# Varying a nanobody against a Mesorhizobium HicB-like antitoxin

The target is a HicB-like antitoxin domain-containing protein from Mesorhizobium.

Target sequence: MRRYVGVIHKENNSDFGLSFPDFPGVVTAGRTIAEVHRLAESALAFHVEGLIEEGEPIPEPTSPEHVIADKDALTTIQVRLKAARQLAGRPS

Starting nanobody, numbered sequentially rather than by an antibody scheme: EVQLVESGGGVVQPGGSLRLSCAASGFTFSASTLYWYRQAAGIERELIASITTAGRARYVDSVKGRFTISRDNSENTMYLQMNSLRAEDTGLYYCAATVWLSGREYLYWGQGTLVTVSS

Predicted complex (target, then binder):
């Protein structure tokens, strides 16, 4: 299961924002770290589904030690890619 | 001052249509990626649609083919055309925008507009 680094920082109209170094322009925000993490999982899956539909390559995850976070970053997290193809198997 | 104001919510029967608007001010609208989120009672907000600065739209599977996001940069307004509405579409609909401030993108939210789909 792939995981991508999310960089968390302070938002002006909420408590937390998240950006993906491997997917420029993909951002989310939330009132708590837990909310931001869930919204980030949804945003990541949404964007990757779009890449698959368009036949575009999916970037390889940057290792956490290679991520360059801006000085105003609060922390980083690992965000799971919930691949849609895993849901295409036999559900119960 | 950054402001996002949703309007156009209301009560509609299943199969009906609504058009939501998001009026924006206080930032360079044409430089922002725009989003629609929704939140049903008792669950977390979910991203449902996005539109880039170039006008490329994307949707989650549950709304694809029924909802259309669009933007009018001359009016600083984003829209969500919602067709073939279902009971599960009921919820509070928020617009959001990326805003460039001091060389960084921030995400700003509106306060939401309520959509109720009931038979």
């Amino acid at each position: 299961m792939r995981r991508y680094v999310g960089v968390i920082h302070k938002e002006n109209n909420s408590d937390f924002g998240l950006s993906f170094p491997d997917f420029p322009g993909v951002v989310t925000a939330g009132r708590t770290i837990a909310e931001v993490h869930r919204l980030a999982e949804s945003a990541l899956a949404f964007h990757v589904e779009g890449l698959i539909e368009e036949g575009e390559p999916i970037p390889e995850p940057t290792s956490p030690e290679h991520v360059i976070a801006d000085k105003d970053a609060l922390t980083t997290i690992q965000v799971r890619l919930k691949a849609a193809r895993q849901l295409a198997g036999r559900p119960s | 001052e950054v402001q996002l104001v949703e309007s156009g919510g209301g009560v509609v029967q299943p199969g009906g249509s609504l058009r939501l608007s998001c009026a924006a001010s206080g930032f360079t609208f044409s430089a922002s990626t725009l989003y629609w989120y929704r939140q049903a009672a008792g669950i977390e907000r979910e991203l449902i649609a996005s539109i880039t600065t170039a006008g490329r739209a994307r949707y989650v599977d549950s709304v694809k083919g029924r909802f259309t996001i669009s933007r009018d940069n001359s009016e600083n307004t984003m829209y969500l055309q919602m067709n073939s509405l279902r009971a599960e579409d009921t919820g509070l609909y928020y617009c959001a925008a990326t805003v460039w401030l001091s060389g960084r993108e921030y995400l700003y939210w509106g306060q939401g507009t309520l959509v109720t789909v009931s038979s």

All structures here are predictions, and the binding outcomes were computed from their interfaces rather than measured.

## Trial 1: Y59R + L101Y

Carrying Y59R + L101Y, the binder was predicted to bind much like the starting design, which remained the baseline. Position 59 in its CDR2 loop only grazed target F46, whether tyrosine or arginine. In CDR3, position 101 gave up a faint contact with target N12.

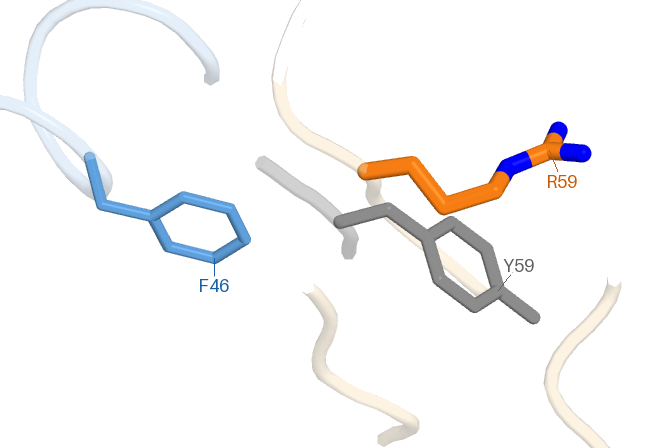
Y59R beside target F46, with the old side chain in gray, the new one in orange and the target in blue. These views use one predicted model apiece and draw its polar contacts as dashes; the description keeps to bonds found in a majority of the models.

## Trial 2: E105D

E105D was flagged for a predicted affinity gain and joined the baseline. The change shortened a CDR3 side chain by one carbon while keeping its negative charge. Both versions merely brushed target G25 and V27, so the contacts do not explain the gain.

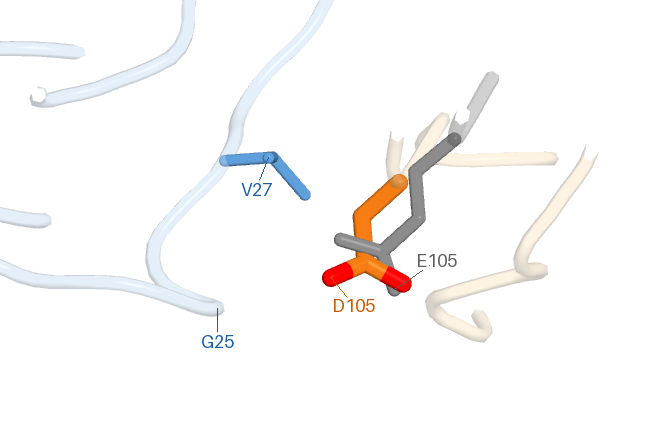
E105D beside target G25 and V27.

## Trial 3: R56H + Y59F

The R56H + Y59F variant was expected to bind about as strongly as the baseline and was not kept. In CDR2, histidine replaced R56's packing and salt bridge to target E54 with a hydrogen bond, while F59 stayed at the fringe of target F46. Binder R58 gained a salt bridge to target E53, which may have compensated.

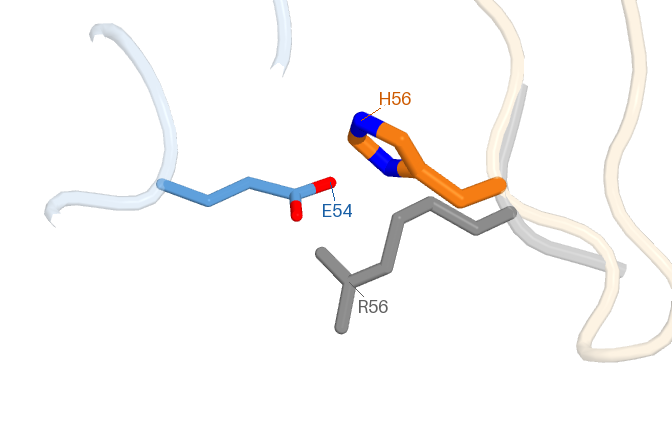
R56H beside target E54.

## Trial 4: S50F + R104W

With S50F + R104W, the binder was predicted to be far weaker, and the pair was dropped. Binder S50 had rested against target F46. In CDR3, R104 had packed against and hydrogen-bonded to target H9, and formed salt bridges with target D70 and D72. The variant could not be placed reliably, leaving added bulk and lost charge both plausible causes.

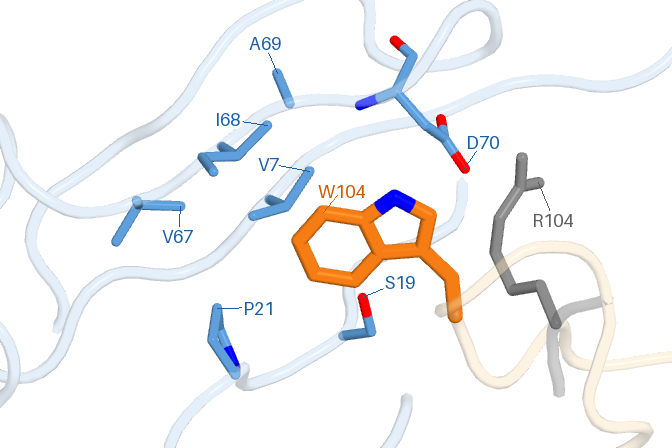
R104W among target residues including V7, S19, P21 and D70.

## Trial 5: R104S + L107V

R104S + L107V was flagged for a large loss of predicted affinity and discarded. No dependable binding arrangement emerged. Serine lacks the reach and charge that R104 had offered the target's aspartates, and valine shortened a CDR3 side chain that had lain against target V27, T28 and A29. Either change could have contributed.

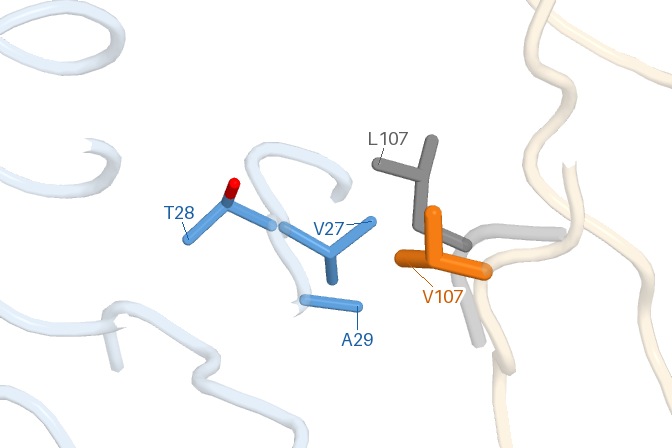
L107V beside target V27, T28 and A29, with the variant overlaid on the earlier design's pose.

## Trial 6: R104F

The R104F variant was modelled as binding less strongly, so arginine stayed. Phenylalanine packed against target H9, D70 and D72, and binder Y106 gained contact with H9, but the hydrogen bond and both salt bridges disappeared. Packing alone seemed a poor substitute for polar interactions at this acidic patch.

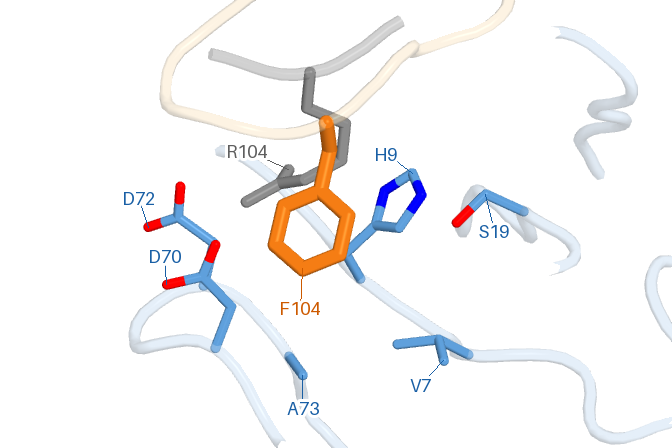
R104F among target residues including H9, D70 and D72.

## Trial 7: Y59V

Carrying Y59V, the binder had roughly unchanged predicted affinity, and the baseline stood. Valine, like tyrosine, hardly reached target F46. Binder R58 gained a hydrogen bond to the F46 backbone, plus packing and a salt bridge with target E49, while binder K64 lost its bridge to target E53. These shifts may have balanced out.

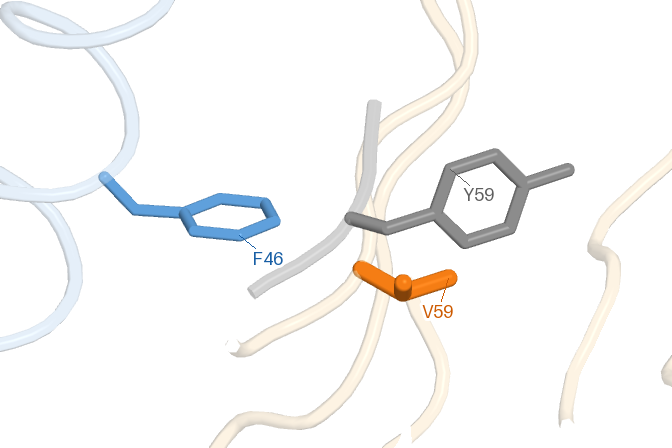
Y59V beside target F46.

## Trial 8: S50M

S50M registered as about neutral for computed affinity and was not retained. Methionine kept this CDR2 position's contact with target F46 and extended to H47. Binder L47 also picked up target S42, and binder D105 settled against target V27. There appeared to be room for a flexible side chain, but little reward for filling it.

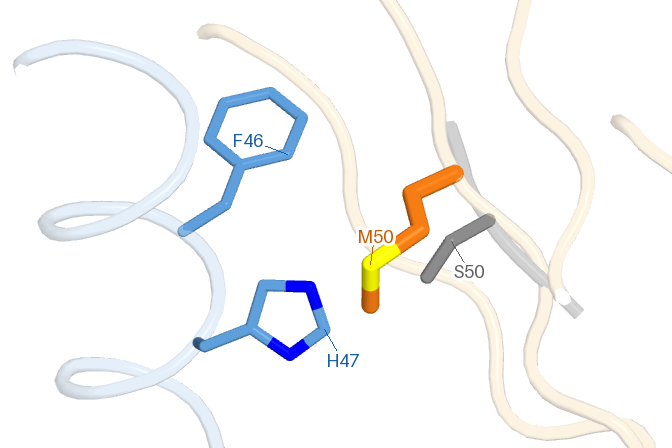
S50M beside target F46 and H47.

## Trial 9: R56K

The R56K variant was predicted to bind about as strongly as the baseline, which stayed in place. Lysine preserved both the packing and the salt bridge with target E54, suggesting that either long, positively charged side chain could serve this glutamate.

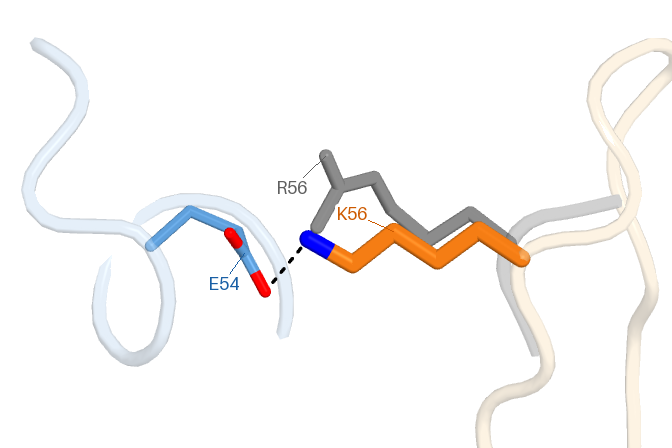
R56K beside target E54.

## Trial 10: R104N

With R104N, the binder was expected to be weaker, and the change was dropped. Asparagine hydrogen-bonded to target D70 but lost arginine's salt bridges and its hold on target H9, although binder Y106 gained contact there. Polarity without length or charge was apparently not enough.

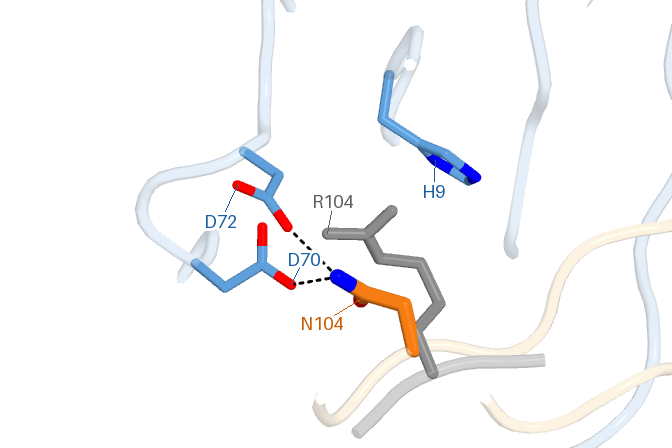
R104N beside target H9, D70 and D72.

## Trial 11: L101P + L107F

L101P + L107F was flagged for a large predicted affinity loss and set aside. Binder F107 covered target V27, T28 and A29 as leucine had, and position 101 had no lasting contact before or after. Binder W109 lost its packing against A29, while R104 and D105 gained some against target D72 and V27, respectively. Proline restricts the backbone and might have strained CDR3, but the trial did not separate the two changes.

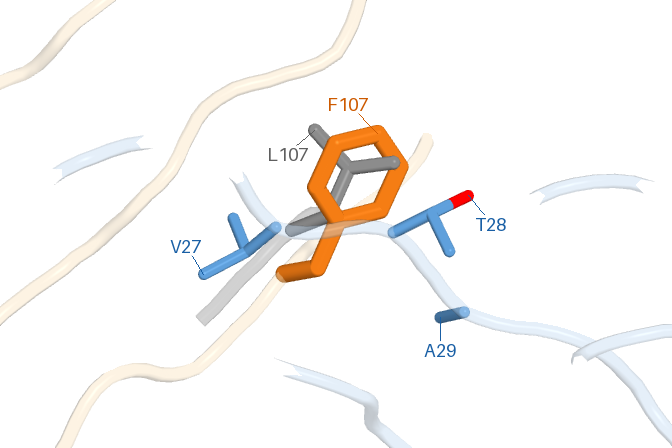
L107F beside target V27, T28 and A29.

## Trial 12: Y35S

The Y35S variant was computed to bind about as well as the baseline and was not carried forward. This CDR1 tyrosine had only skimmed target G25, and serine made no consistent contact. The ring seemed to add little to the interface.

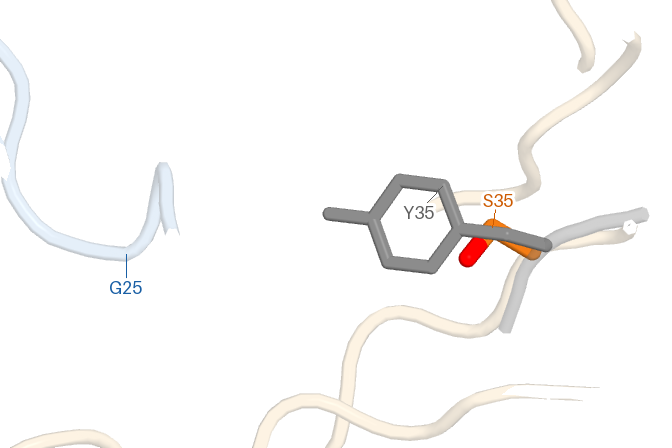
Y35S beside target G25.

## Trial 13: S50W

Carrying S50W, the binder was predicted to be far weaker, so serine stayed. Tryptophan contacted target F46 and H47, just as the tolerated methionine had, but binder R58 lost its packing against F46. A broad, rigid ring may have crowded a space into which methionine could bend.

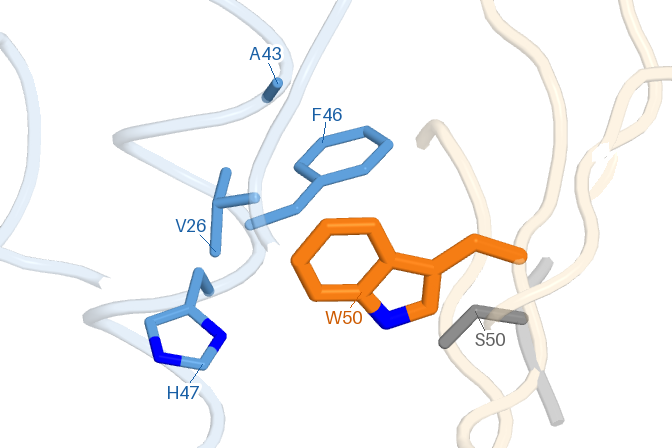
S50W among target V26, A43, F46 and H47.

## Trial 14: R104L

R104L was flagged for a loss of modelled affinity and was not kept. Leucine leaned against target D70, with neither arginine's salt bridges nor its contacts to target H9. Aromatic, neutral polar and aliphatic replacements had now all fallen short, pointing to a preference for a long, positive side chain.

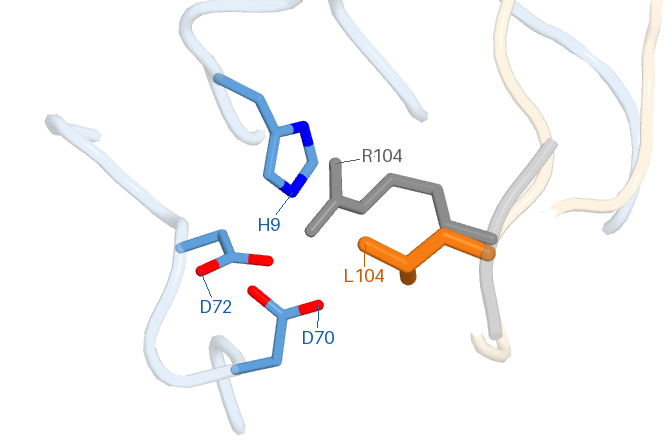
R104L beside target H9, D70 and D72.

## Trial 15: T98V

The T98V variant was predicted to bind more strongly and became the baseline, with E105D retained. Both threonine and valine at this CDR3 position sat against target V27. Swapping a hydroxyl for a methyl preserves the branched shape and probably suited that nonpolar neighbor better. Binder R58 also gained a salt bridge to target E53.

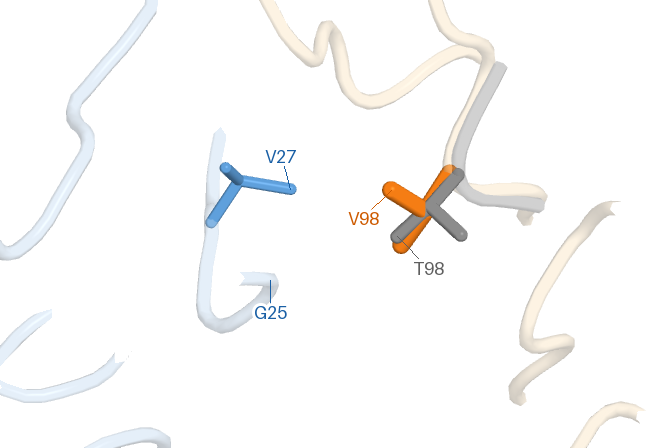
T98V beside target G25 and V27.

## Trial 16: R58V

With R58V, predicted binding was about the same, and the baseline held. Arginine had packed against target F46 and G50, hydrogen-bonded to the F46 backbone and formed a salt bridge with E53. Valine simply packed against F46 and E49. Among other shifts, binder K64 gained a salt bridge to target E49, while binder V60 lost its packing on F46. This region seemed able to trade one set of contacts for another.

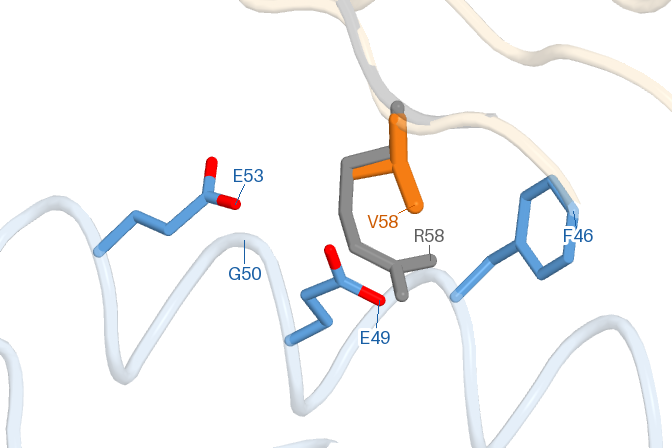
R58V beside target F46, E49, G50 and E53, with the old binder overlaid on the new pose.

## Trial 17: L101R + L107F

L101R + L107F was flagged for a large predicted affinity gain, and both changes entered the baseline. Like the leucines they replaced, R101 had no stable target contact and F107 lay across target V27, T28 and A29. Binder W109 exchanged packing on A29 for a hydrogen bond to its backbone. Binder D105 gained packing on V27, and R104 lost its salt bridge to target D70.

L107F had fared very differently alongside proline in trial 11, suggesting that residue 101 mattered indirectly, perhaps through loop shape. That earlier variant also lacked T98V, however, and neither change in this pair was tested alone.

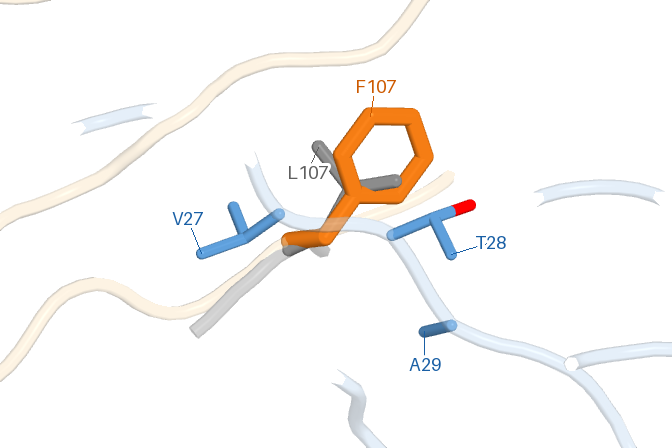
L107F beside target V27, T28 and A29.

## Trial 18: R58V + R104D

The R58V + R104D variant was expected to bind far less strongly and was discarded. Its position on the target was too uncertain to assign contacts. In the baseline, binder R58 had engaged target F46, G50 and E53, while R104 had held target H9 and formed a salt bridge with E11. Since R58V alone was tolerated on an earlier baseline, placing a negative charge near the target's acidic residues at position 104 was the likelier cause.

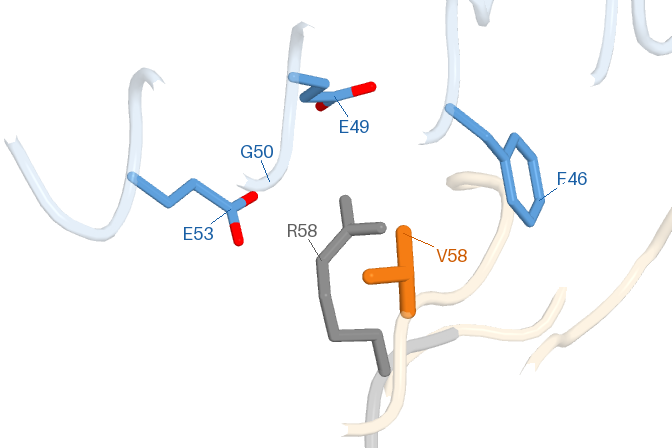
R58V beside target F46, E49, G50 and E53.

## What the predictions favor

The best design came from trial 17 and carried T98V + L101R + E105D + L107F. It was predicted to bind far better than the start, with a confidently modelled interface.

Final sequence: EVQLVESGGGVVQPGGSLRLSCAASGFTFSASTLYWYRQAAGIERELIASITTAGRARYVDSVKGRFTISRDNSENTMYLQMNSLRAEDTGLYYCAAVVWRSGRDYFYWGQGTLVTVSS

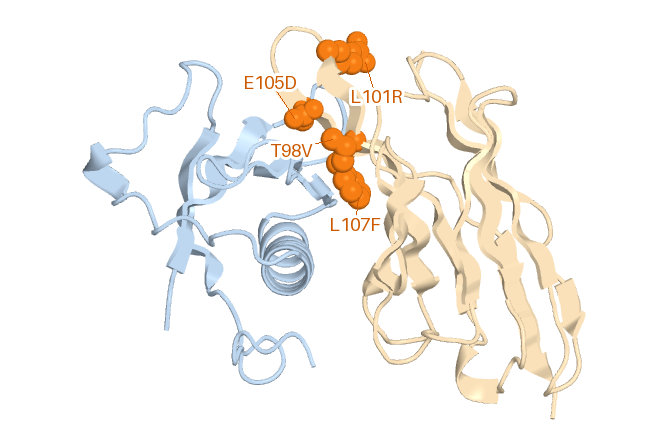
The final complex, with the target in pale blue, the binder in pale orange and side chains that differ from the start as orange spheres.

Against the target's V27–A29 strand, the predictions favor nonpolar CDR3 side chains: valine at 98, and phenylalanine at 107 when paired with arginine at 101. Nearby, binder W109 supplies a hydrogen bond to the strand's backbone, and aspartate is preferred to glutamate at 105. Arginine is favored at binder position 104, where it can reach target H9 and an acidic partner among E11, D70 and D72.

On the target's helices, F46 is surrounded by binder L47, S50, R58 and V60, while binder E44, R56 and R58 pair with target R38, E53 or E54 according to charge. The predictions tolerated the substitutions tried at binder positions 56, 58 and 59 when R104 was intact, but favor a small or flexible residue at 50. They argue against a bulky ring there, against neutral or acidic replacements at 104 and, less certainly, against proline at 101.